Engineer: The target is 2-hydroxychromene-2-carboxylate isomerase from Betaproteobacteria, and the binder is an antibody Fv.

Target sequence: MSAPVIDYYLFAQSPYAYMGHARFTALARRFGATVNVLPMDGAVVFPATGGLPLPKRAPARISYRMDELKRWRDFLGLPMHVQPKFFPVAGNPASLMIIAAGQQGQDAALKLTGAVLTAVWERELDIASPDVLAQLAGEAELDAAALAAAAAQAETQARFEANSQQAIAAEVFGAPTYVLDGERFWGQDRLDFLERALERRRS

Starting design: VH: QVQLQQSGAELARPGASVKLSCKASGYDFDEYIMSWVKQRTGQGLEWIGENLASNGVIYHNEKFRGKATLTADKSSSTAYVQLSSLTSEDSAVYFCARFDGKKGFAYWGQGTLVTVSA VL: DVLMTQTPLSLPVSLGDQASISCRSSQSFLQLALLLLLEWYLQKPGQSPKLLIYKASKRDSGVPDRFSGSGSGTDFTLKISRVEAEDLGVYYCFQAFQLPLTFGGGTKLEIK

This is the structural model for those sequences.
């Protein structure tokens, strides 16, 4: 009768993490899950898992990604810019802030994650900017100065590195990935299977 | 049979604190989220927050952060909400309600009236 | 915050009438997974709320089939095909999608 534990692996600038974040957090909350919010470093994970960063993918895959972003936006009814002003963008500064927020608890980490993803895809803000991250932390009702100080500590960088190694060991190769009881659910379009898995735990 | 038995009415002065209880029976207290809901006289329902005793995860309505503190005692199967720095705006009925991830709030306590008057 | 706007605020009926109560959210809840996040509750005078509908359209056990829920996106409806005296009270919708979780303002179903 233990609470579910979900490992939530993401890149801070992922459009699919953006699309699924609200549904995931609502689902995890609804089932009382412990959520480990685990930003990871694509520069570490992709080489270890055979993935390619977006600029290195074949042109047909890049163009198909645009088709997918447009139809998911329309299907989900999201106020999303599929080519936002500040993308591609370095995700590491935001990832460190999210890890720092996680020291306060999963609610803080989830709130900041949502704010960061929305900043990229809805608000067209530069999440590599310390000023933008401070603004987002304040809007999430978090102490921006305390989070920035914690994000700068060597322990937080070590946690970020450890998240990437943990992702590789769990055979996580993309974002978002939700892991429940060792079972991977890759993509915002697998959240209904995550829901079914959570419901089965109750039987 | 699932039962949620709430503590009795509270009469308090502004600035005081009260701690309301919700004793659960008929199910495993640790398996289900306990939520708290406020209702001012003649008004609607307002979600305060929730707590799952087994993992200690708490979510708050930010409007109530600092006002309402949610705790639980696993050994007595009892959920608590402590209301601090009371004002007349805190006068209301407070419900506990068990949340089921599939269905929502299928079981409610009877409510506890809190009256804050000078 | 997601604002849940219910209409009408008061719905006077005769027994046996069909009743329809609307709940509109300030943000869209599109998708099958989001339907599990909208519920309807009835609160009779002096009583605690009672769950009627979950996942937008599913009746809780013991709820008569004259109650039905529908809707998606921003617009949700509770219908009562033939109002009975036991149905009188205040109806609330509730969204569990985004923090803070919010109830609608309520719709009072009362006799003309």
């Amino acid at each position: 009768m233990s609470a579910p534990v979900i490992d939530y692996y993401l890149f801070a600038q992922s459009p699919y993490a953006y699309m699924g974040h609200a549904r995931f957090t609502a689902l995890a909350r609804r089932f009382g899950a412990t959520v480990n919010v685990l930003p990871m470093d694509g520069a570490v994970v992709f080489p270890a898992t055979g993935g390619l960063p977006l600029p290195k993918r074949a042109p047909a895959r890049i163009s198909y990604r645009m088709d997918e972003l447009k139809r998911w936006r329309d299907f989900l009814g999201l106020p999303m810019h599929v080519q936002p002003k500040f993308f591609p963008v370095a995700g590491n500064p935001a990832s460190l802030m999210i890890i720092a927020a996680g020291q306060q608890g999963q609610d803080a980490a989830l709130k900041l994650t949502g704010a960061v993803l929305t900043a990229v895809w809805e608000r067209e803000l530069d999440i590599a900017s310390p000023d933008v991250l401070a603004q987002l932390a304040g809007e999430a009702e978090l102490d921006a100065a305390a989070l920035a100080a914690a994000a700068a500590q060597a322990e937080t960088q070590a946690r970020f590195e450890a998240n990437s190694q943990q992702a590789i060991a769990a055979e996580v190769f993309g974002a978002p990935t939700y892991v429940l009881d060792g079972e991977r659910f890759w993509g915002q379009d697998r959240l209904d299977f995550l829901e079914r898995a959570l419901e089965r735990r109750r039987s | 049979q699932v039962q949620l038995q709430q503590s009795g009415a509270e009469l308090a002065r502004p600035g005081a604190s009260v701690k309301l209880s919700c004793k659960a029976s008929g199910y495993d207290f640790d398996e289900y989220i306990m939520s708290w809901v406020k209702q001012r006289t003649g008004q609607g329902l307002e979600w305060i927050g929730e707590n799952l005793a087994s993992n200690g995860v708490i979510y708050h309505n930010e409007k109530f952060r600092g006002k309402a503190t949610l705790t639980a005692d696993k050994s007595s199967s009892t959920a608590y909400v402590q209301l601090s720095s009371l004002t007349s705006e805190d006068s209301a009925v407070y419900f506990c309600a068990r949340f089921d991830g599939k269905k929502g709030f299928a079981y409610w306590g009877q409510g506890t009236l809190v009256t804050v008057s000078a | 915050d997601v604002l849940m706007t219910q209409t009408p605020l008061s719905l006077p009926v005769s027994l046996g009438d069909q009743a329809s109560i609307s709940c509109r959210s300030s943000q869209s809840f599109l998708q099958l997974a989001l339907l599990l996040l909208l519920e309807w509750y009835l609160q009779k005078p002096g009583q605690s709320p009672k769950l009627l509908i979950y996942k937008a359209s599913k009746r809780d056990s013991g709820v008569p089939d004259r109650f039905s829920g529908s809707g998606s996106g921003t617009d949700f409806t509770l219908k009562i095909s033939r109002v009975e005296a036991e149905d009188l009270g205040v109806y609330y919708c509730f969204q569990a999608f985004q923090l803070p979780l919010t109830f609608g303002g309520g719709t009072k179903l009362e006799i003309k």

Where do they meet?

Analyst: Mainly along the target helix bearing Arg29 and Arg30 and the following loop at Gly32. All structures and outcomes here are computed predictions, with no experimental check. Numbering is sequential along each chain, not an antibody scheme. Binder residues carry VH or VL, and unlabelled residues are the target's.

Engineer: If a mutant with VH I33L and VL L37F were made, would it lose grip on the target?

Analyst: No, its predicted grip tightens, and it becomes the working design. VH Leu33 keeps the isoleucine's contact with Gly32 and adds Arg30. VL Phe37 covers Ala26 and Leu27 as well as Arg30, where the leucine meets only Arg30. Broader nonpolar packing plausibly outweighs lost contacts at Gln106 and Asp107, though neither edit can take sole credit.

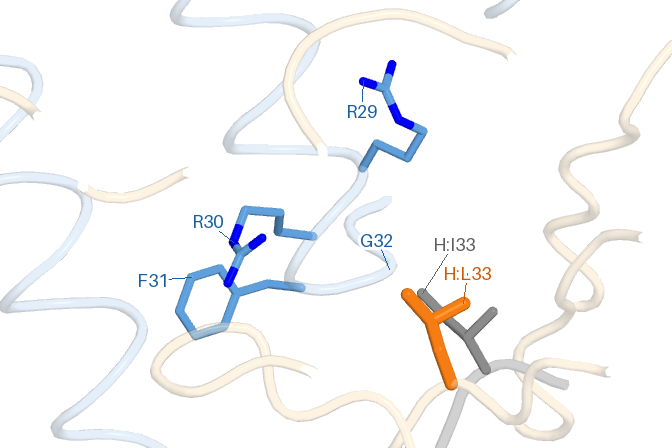
VH I33L, with the old side chain gray, the new one orange, and target Arg29, Arg30, Phe31 and Gly32 blue. Each close-up shows one of several predicted models, with close polar atoms joined by dashes; the text goes by what most predictions agree on, which may be fewer bonds.

Engineer: Does VL L34E with VL F37E disrupt association with the target?

Analyst: Yes, predicted association is badly disrupted. VL Glu37 forms a salt bridge with Arg30 but gives up the ring's contacts with Ala26 and Leu27, while VL Glu34 loses the leucine's contact with Arg23. A charge pair seems a poor exchange for that packing.

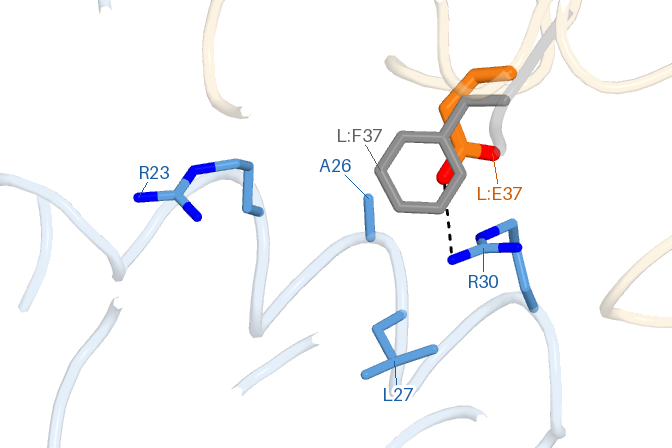
VL F37E beside target Arg23, Ala26, Leu27 and Arg30.

Engineer: True or false: VH L52W with VL L30I binds less tightly than the working design.

Analyst: True, it is predicted to bind far less tightly. VH Trp52 adds Phe31 to the leucine's Gly32 contact, but VL residue 30 lets go of Gly77. VL contacts with Phe75 and Leu27 also disappear, so the losses in VL may outweigh the gains in VH.

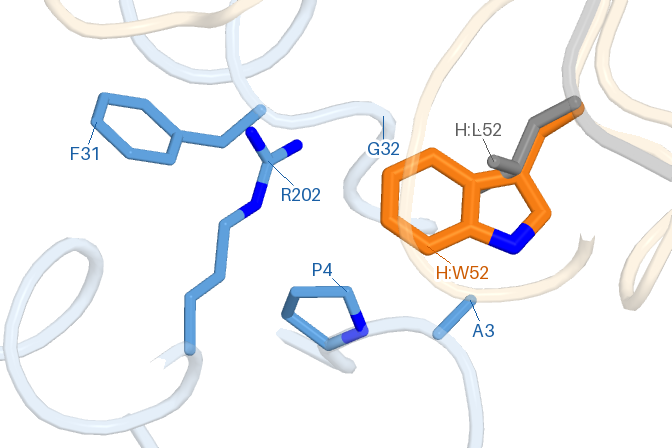
VH L52W near target Phe31 and Gly32.

Engineer: Does VH G104E with VL L101Y bind more tightly than the working design?

Analyst: No, far less tightly in the prediction. Both old residues only graze the target, whereas VH Glu104 makes a salt bridge with Arg30 and VL Tyr101 a hydrogen bond with Arg29. However, the hydrogen bonds from the VH Gly101 backbone to Arg30 and from VH Asn55 to Thr34 vanish. The new polar contacts may displace better-placed ones.

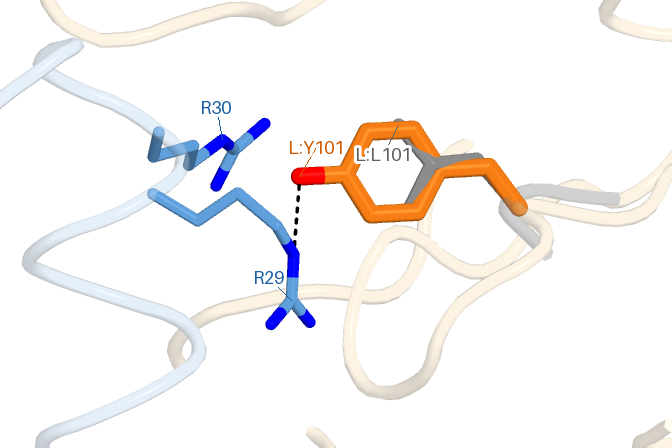
VL L101Y beside target Arg29 and Arg30.

Engineer: Would a mutant with VL L30G and VL F97L lose grip?

Analyst: No, its modelled grip tightens, and both edits join the working design. VL Gly30 gives up packing against Gly77. VL Leu97 sheds the ring's contacts with Ala22, Arg23 and Ala26 but keeps the backbone hydrogen bond to Arg29. Less bulk may let other residues settle: VL Gln31 now rests against Leu76, VL Ala33 shifts from Phe75 to Arg23, and VH Asp100 gains a backbone hydrogen bond to Arg202.

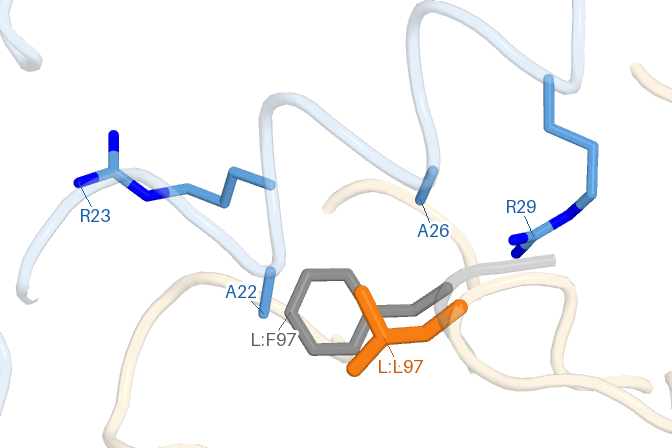
VL F97L beside target Ala22, Arg23, Ala26 and Arg29.

Engineer: Do VL G30N, A33V and Q98Y together disrupt association?

Analyst: Yes, computed association suffers heavily. VL Val33 trades the alanine's Arg23 contact for Phe75, while VL Asn30 and VL Tyr98, like their predecessors, only skim the surface. Neighbours gain contacts, but VH Leu33 leaves Arg30 and VH Asp100 loses its bond to Arg202, suggesting an unfavorable shift across the interface.

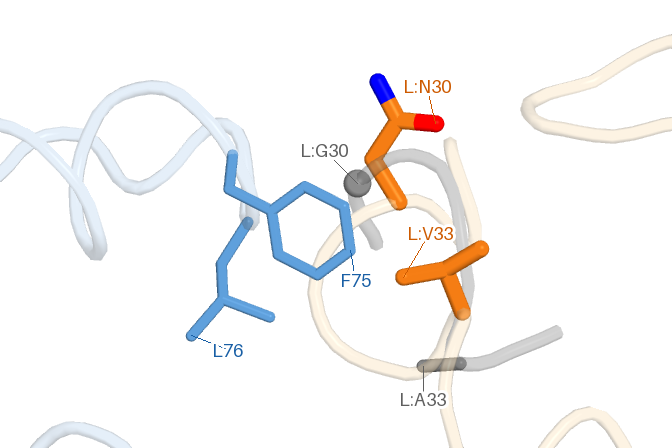
VL A33V and G30N near target Phe75 and Leu76, with the old binder overlaid on the new pose.

Engineer: True or false: the mutant with VL G30L, L97H and L101V binds less tightly than the working design.

Analyst: True, predicted binding is much weaker. VL His97 keeps the backbone bond to Arg29, VL Leu30 stays as peripheral as the glycine, and VL Val101 loses a faint Arg29 contact. VL Leu35 gains Leu27, Leu191 and Asp192, but VL Ala33 and VL Leu36 leave Arg23. These exchanges do not clearly explain so large a drop.

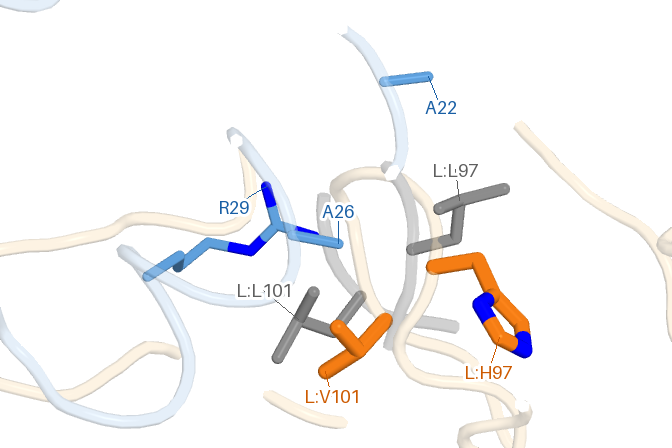
VL L97H and L101V with target Ala22, Ala26 and Arg29.

Engineer: Does VH E31D with VL G30N bind more tightly than the working design?

Analyst: No, it is expected to bind less tightly. The shorter VH Asp31 retains the backbone bond to Arg202 but loses the glutamate's packing against Met1 and Arg202. VL Asn30 sits closer to Leu76 and Leu78 than the glycine does, which apparently fails to compensate.

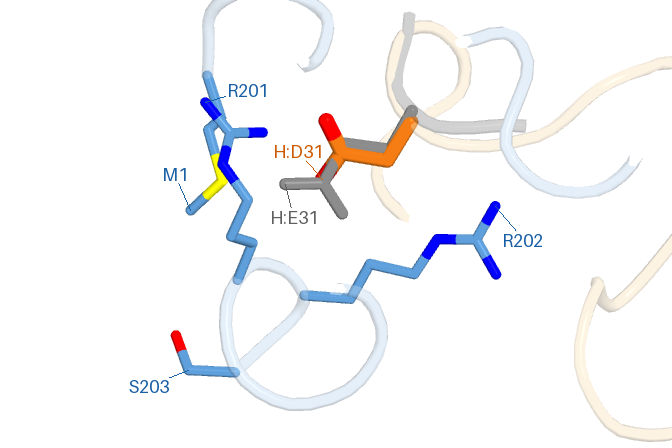
VH E31D near target Met1 and Arg202.

Engineer: Would VH G101S with VL L97V and L99G loosen the grip?

Analyst: Yes, the predicted grip loosens sharply. VH Ser101 meets Phe31 but loses the glycine's backbone bond to Arg30. VL Val97 loses the backbone bond to Arg29, and VL Gly99 lacks the side chain that lies against that arginine. Weakening the hold on both arginines is the likely cost.

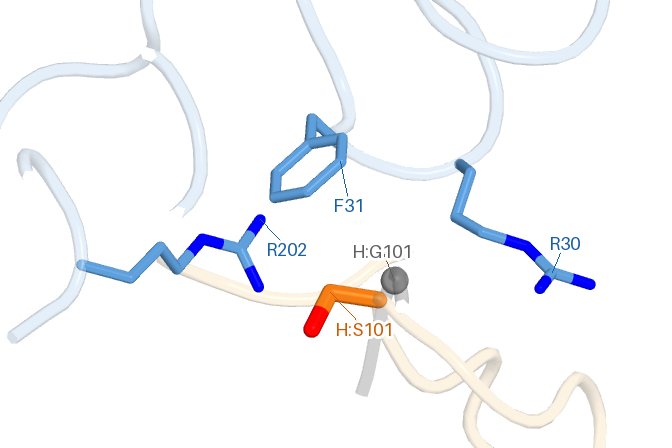
VH G101S beside target Arg30, Phe31 and Arg202.

Engineer: Does VH Y59K with VL A96V disrupt association?

Analyst: Yes, severely in the model. VH Lys59 keeps the tyrosine's Arg29 contact and adds a salt bridge to Asp107, and VL Val96 preserves the backbone bond to Arg29. The damage may lie elsewhere: VH Asn55 loses its hydrogen bond to the Gly32 backbone, and VL packing against Arg23 recedes.

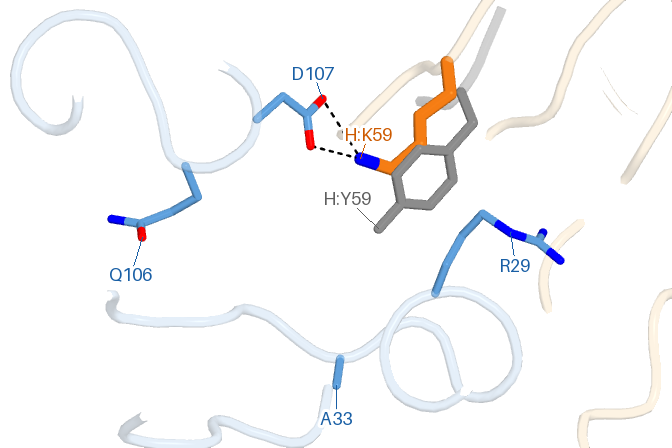
VH Y59K with target Arg29, Gln106 and Asp107.

Engineer: True or false: VH G101L with VL F29Y binds less tightly than the working design.

Analyst: True, far less tightly by prediction. VL residue 29 remains marginal near Leu78. VH Leu101 reaches Phe31 and Arg202, but the backbone bond to Arg30 goes, as does that from VH Asp100 to Arg202. The serine mutant loses the same bonds, so glycine may allow a loop shape that side chains hinder.

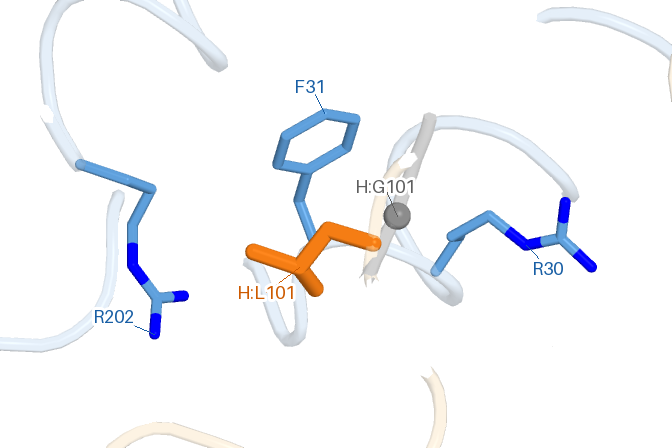
VH G101L beside target Arg30, Phe31 and Arg202.

Engineer: Does VH F99Y with VL Q31M bind more tightly than the working design?

Analyst: No, predicted binding is about equal, so neither edit is kept. VH Tyr99 lies against Arg30 as the phenylalanine does. VL Met31 preserves the glutamine's packing and backbone-to-backbone bond with Leu76, a bond that needs no particular side chain. The salt bridge from VL Glu39 to Arg30 disappears without an evident net penalty.

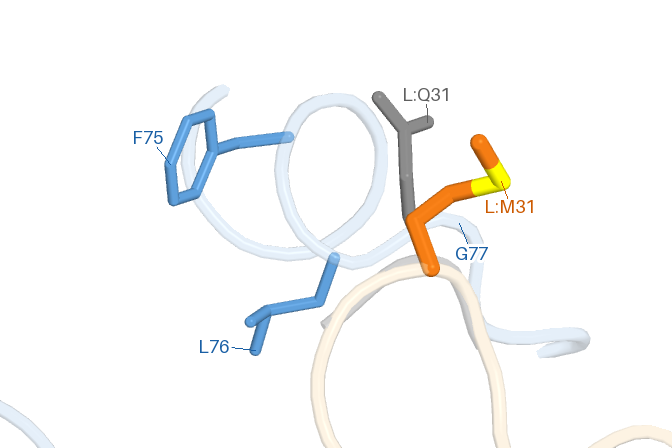
VL Q31M beside target Phe75, Leu76 and Gly77.

Engineer: Would a mutant with VH F99S, VH K103D and VL L99F lose grip?

Analyst: Yes, its computed grip is far looser. VH Ser99 hardly reaches Arg30, which the ring covers, and VH Asp103 loses the lysine's slight contact there. VL Phe99 meets Arg29 as the leucine does, but VL Leu97 loses its backbone bond to it. A new salt bridge from VH Glu50 to Arg29 seems insufficient compensation.

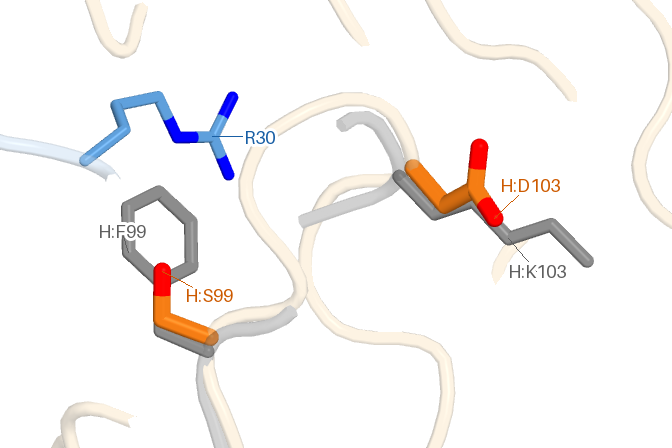
VH F99S and K103D near target Arg30.

Engineer: Do VH L33M and S54P disrupt association?

Analyst: Yes, modelled association weakens. VH Met33 keeps Gly32 but loses Arg30. VH Pro54 loses the serine's light touch on Ala3, and neighbouring VH Asn55 releases both Ala3 and the Gly32 backbone. Proline's rigidity may distort that loop, although the edits cannot be separated.

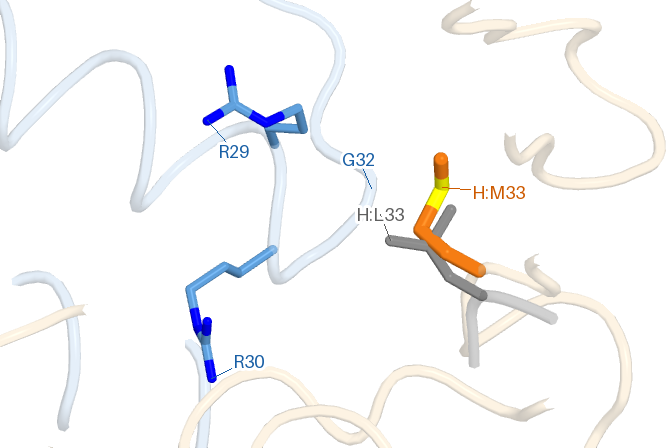
VH L33M beside target Arg29, Arg30 and Gly32.

Engineer: True or false: VH F99V with VL L34A and Q98Y binds less tightly than the working design.

Analyst: False, it is predicted to bind more tightly, and becomes the working design. VH Val99 still packs against Arg30, so a ring seems unnecessary. VL Ala34 brushes Asp192 and Glu195 where the leucine has no steady contact, and VL Tyr98 firms up the glutamine's faint Ala22 contact. VH Lys102 gains Glu195, VL Leu35 gains Leu191, and VL Gln31 moves from Leu76 to Phe75. VL Q98Y also occurs in an earlier, much poorer mutant, so the combination probably matters.

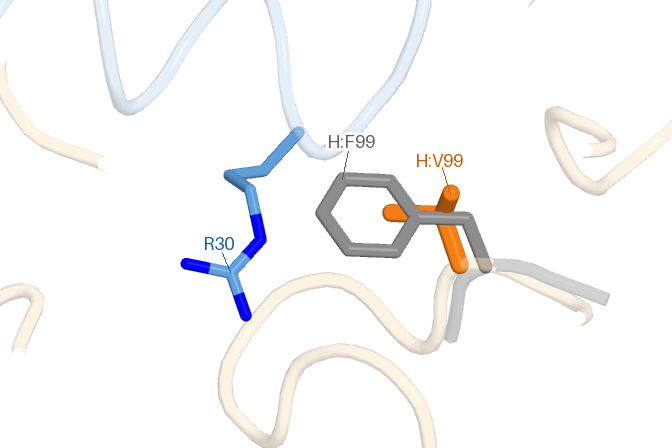
VH F99V beside target Arg30.

Engineer: Which design is best overall?

Analyst: That one, carrying VH I33L and F99V with VL L30G, L34A, L37F, F97L and Q98Y. Its predicted binding is far better than the starting design's, and its interface is confidently modelled.

Final design: VH: QVQLQQSGAELARPGASVKLSCKASGYDFDEYLMSWVKQRTGQGLEWIGENLASNGVIYHNEKFRGKATLTADKSSSTAYVQLSSLTSEDSAVYFCARVDGKKGFAYWGQGTLVTVSA VL: DVLMTQTPLSLPVSLGDQASISCRSSQSFGQLAALLFLEWYLQKPGQSPKLLIYKASKRDSGVPDRFSGSGSGTDFTLKISRVEAEDLGVYYCFQALYLPLTFGGGTKLEIK

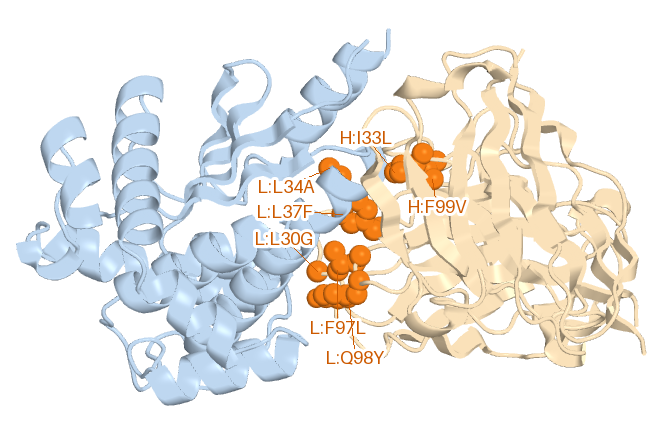
The final complex, with the target pale blue, the binder pale orange, and side chains changed from the start as orange spheres.

Engineer: What does this target want from a binder?

Analyst: The predictions favor holding Arg29 and Arg30 with backbone hydrogen bonds and nonpolar packing, which suits arginine's charged tip and hydrocarbon stem. Arg29 takes backbone bonds from VL Ala96 and VL Leu97, with VH Tyr59 and VL Leu99 alongside. Arg30 takes one from VH Gly101, with leucine at VH 33, a hydrophobic side chain at VH 99, and VL Phe37, whose ring also spans Ala26 and Leu27. At the edges, the favored design has VH Asn55 bonded to Gly32 and small residues at VL 30 and 34.

The predictions disfavor mutants that add a side chain at VH 101, put serine at VH 99, or gain salt bridges at the expense of packing and existing hydrogen bonds. Because every mutant combines edits, these single-position preferences remain inferences.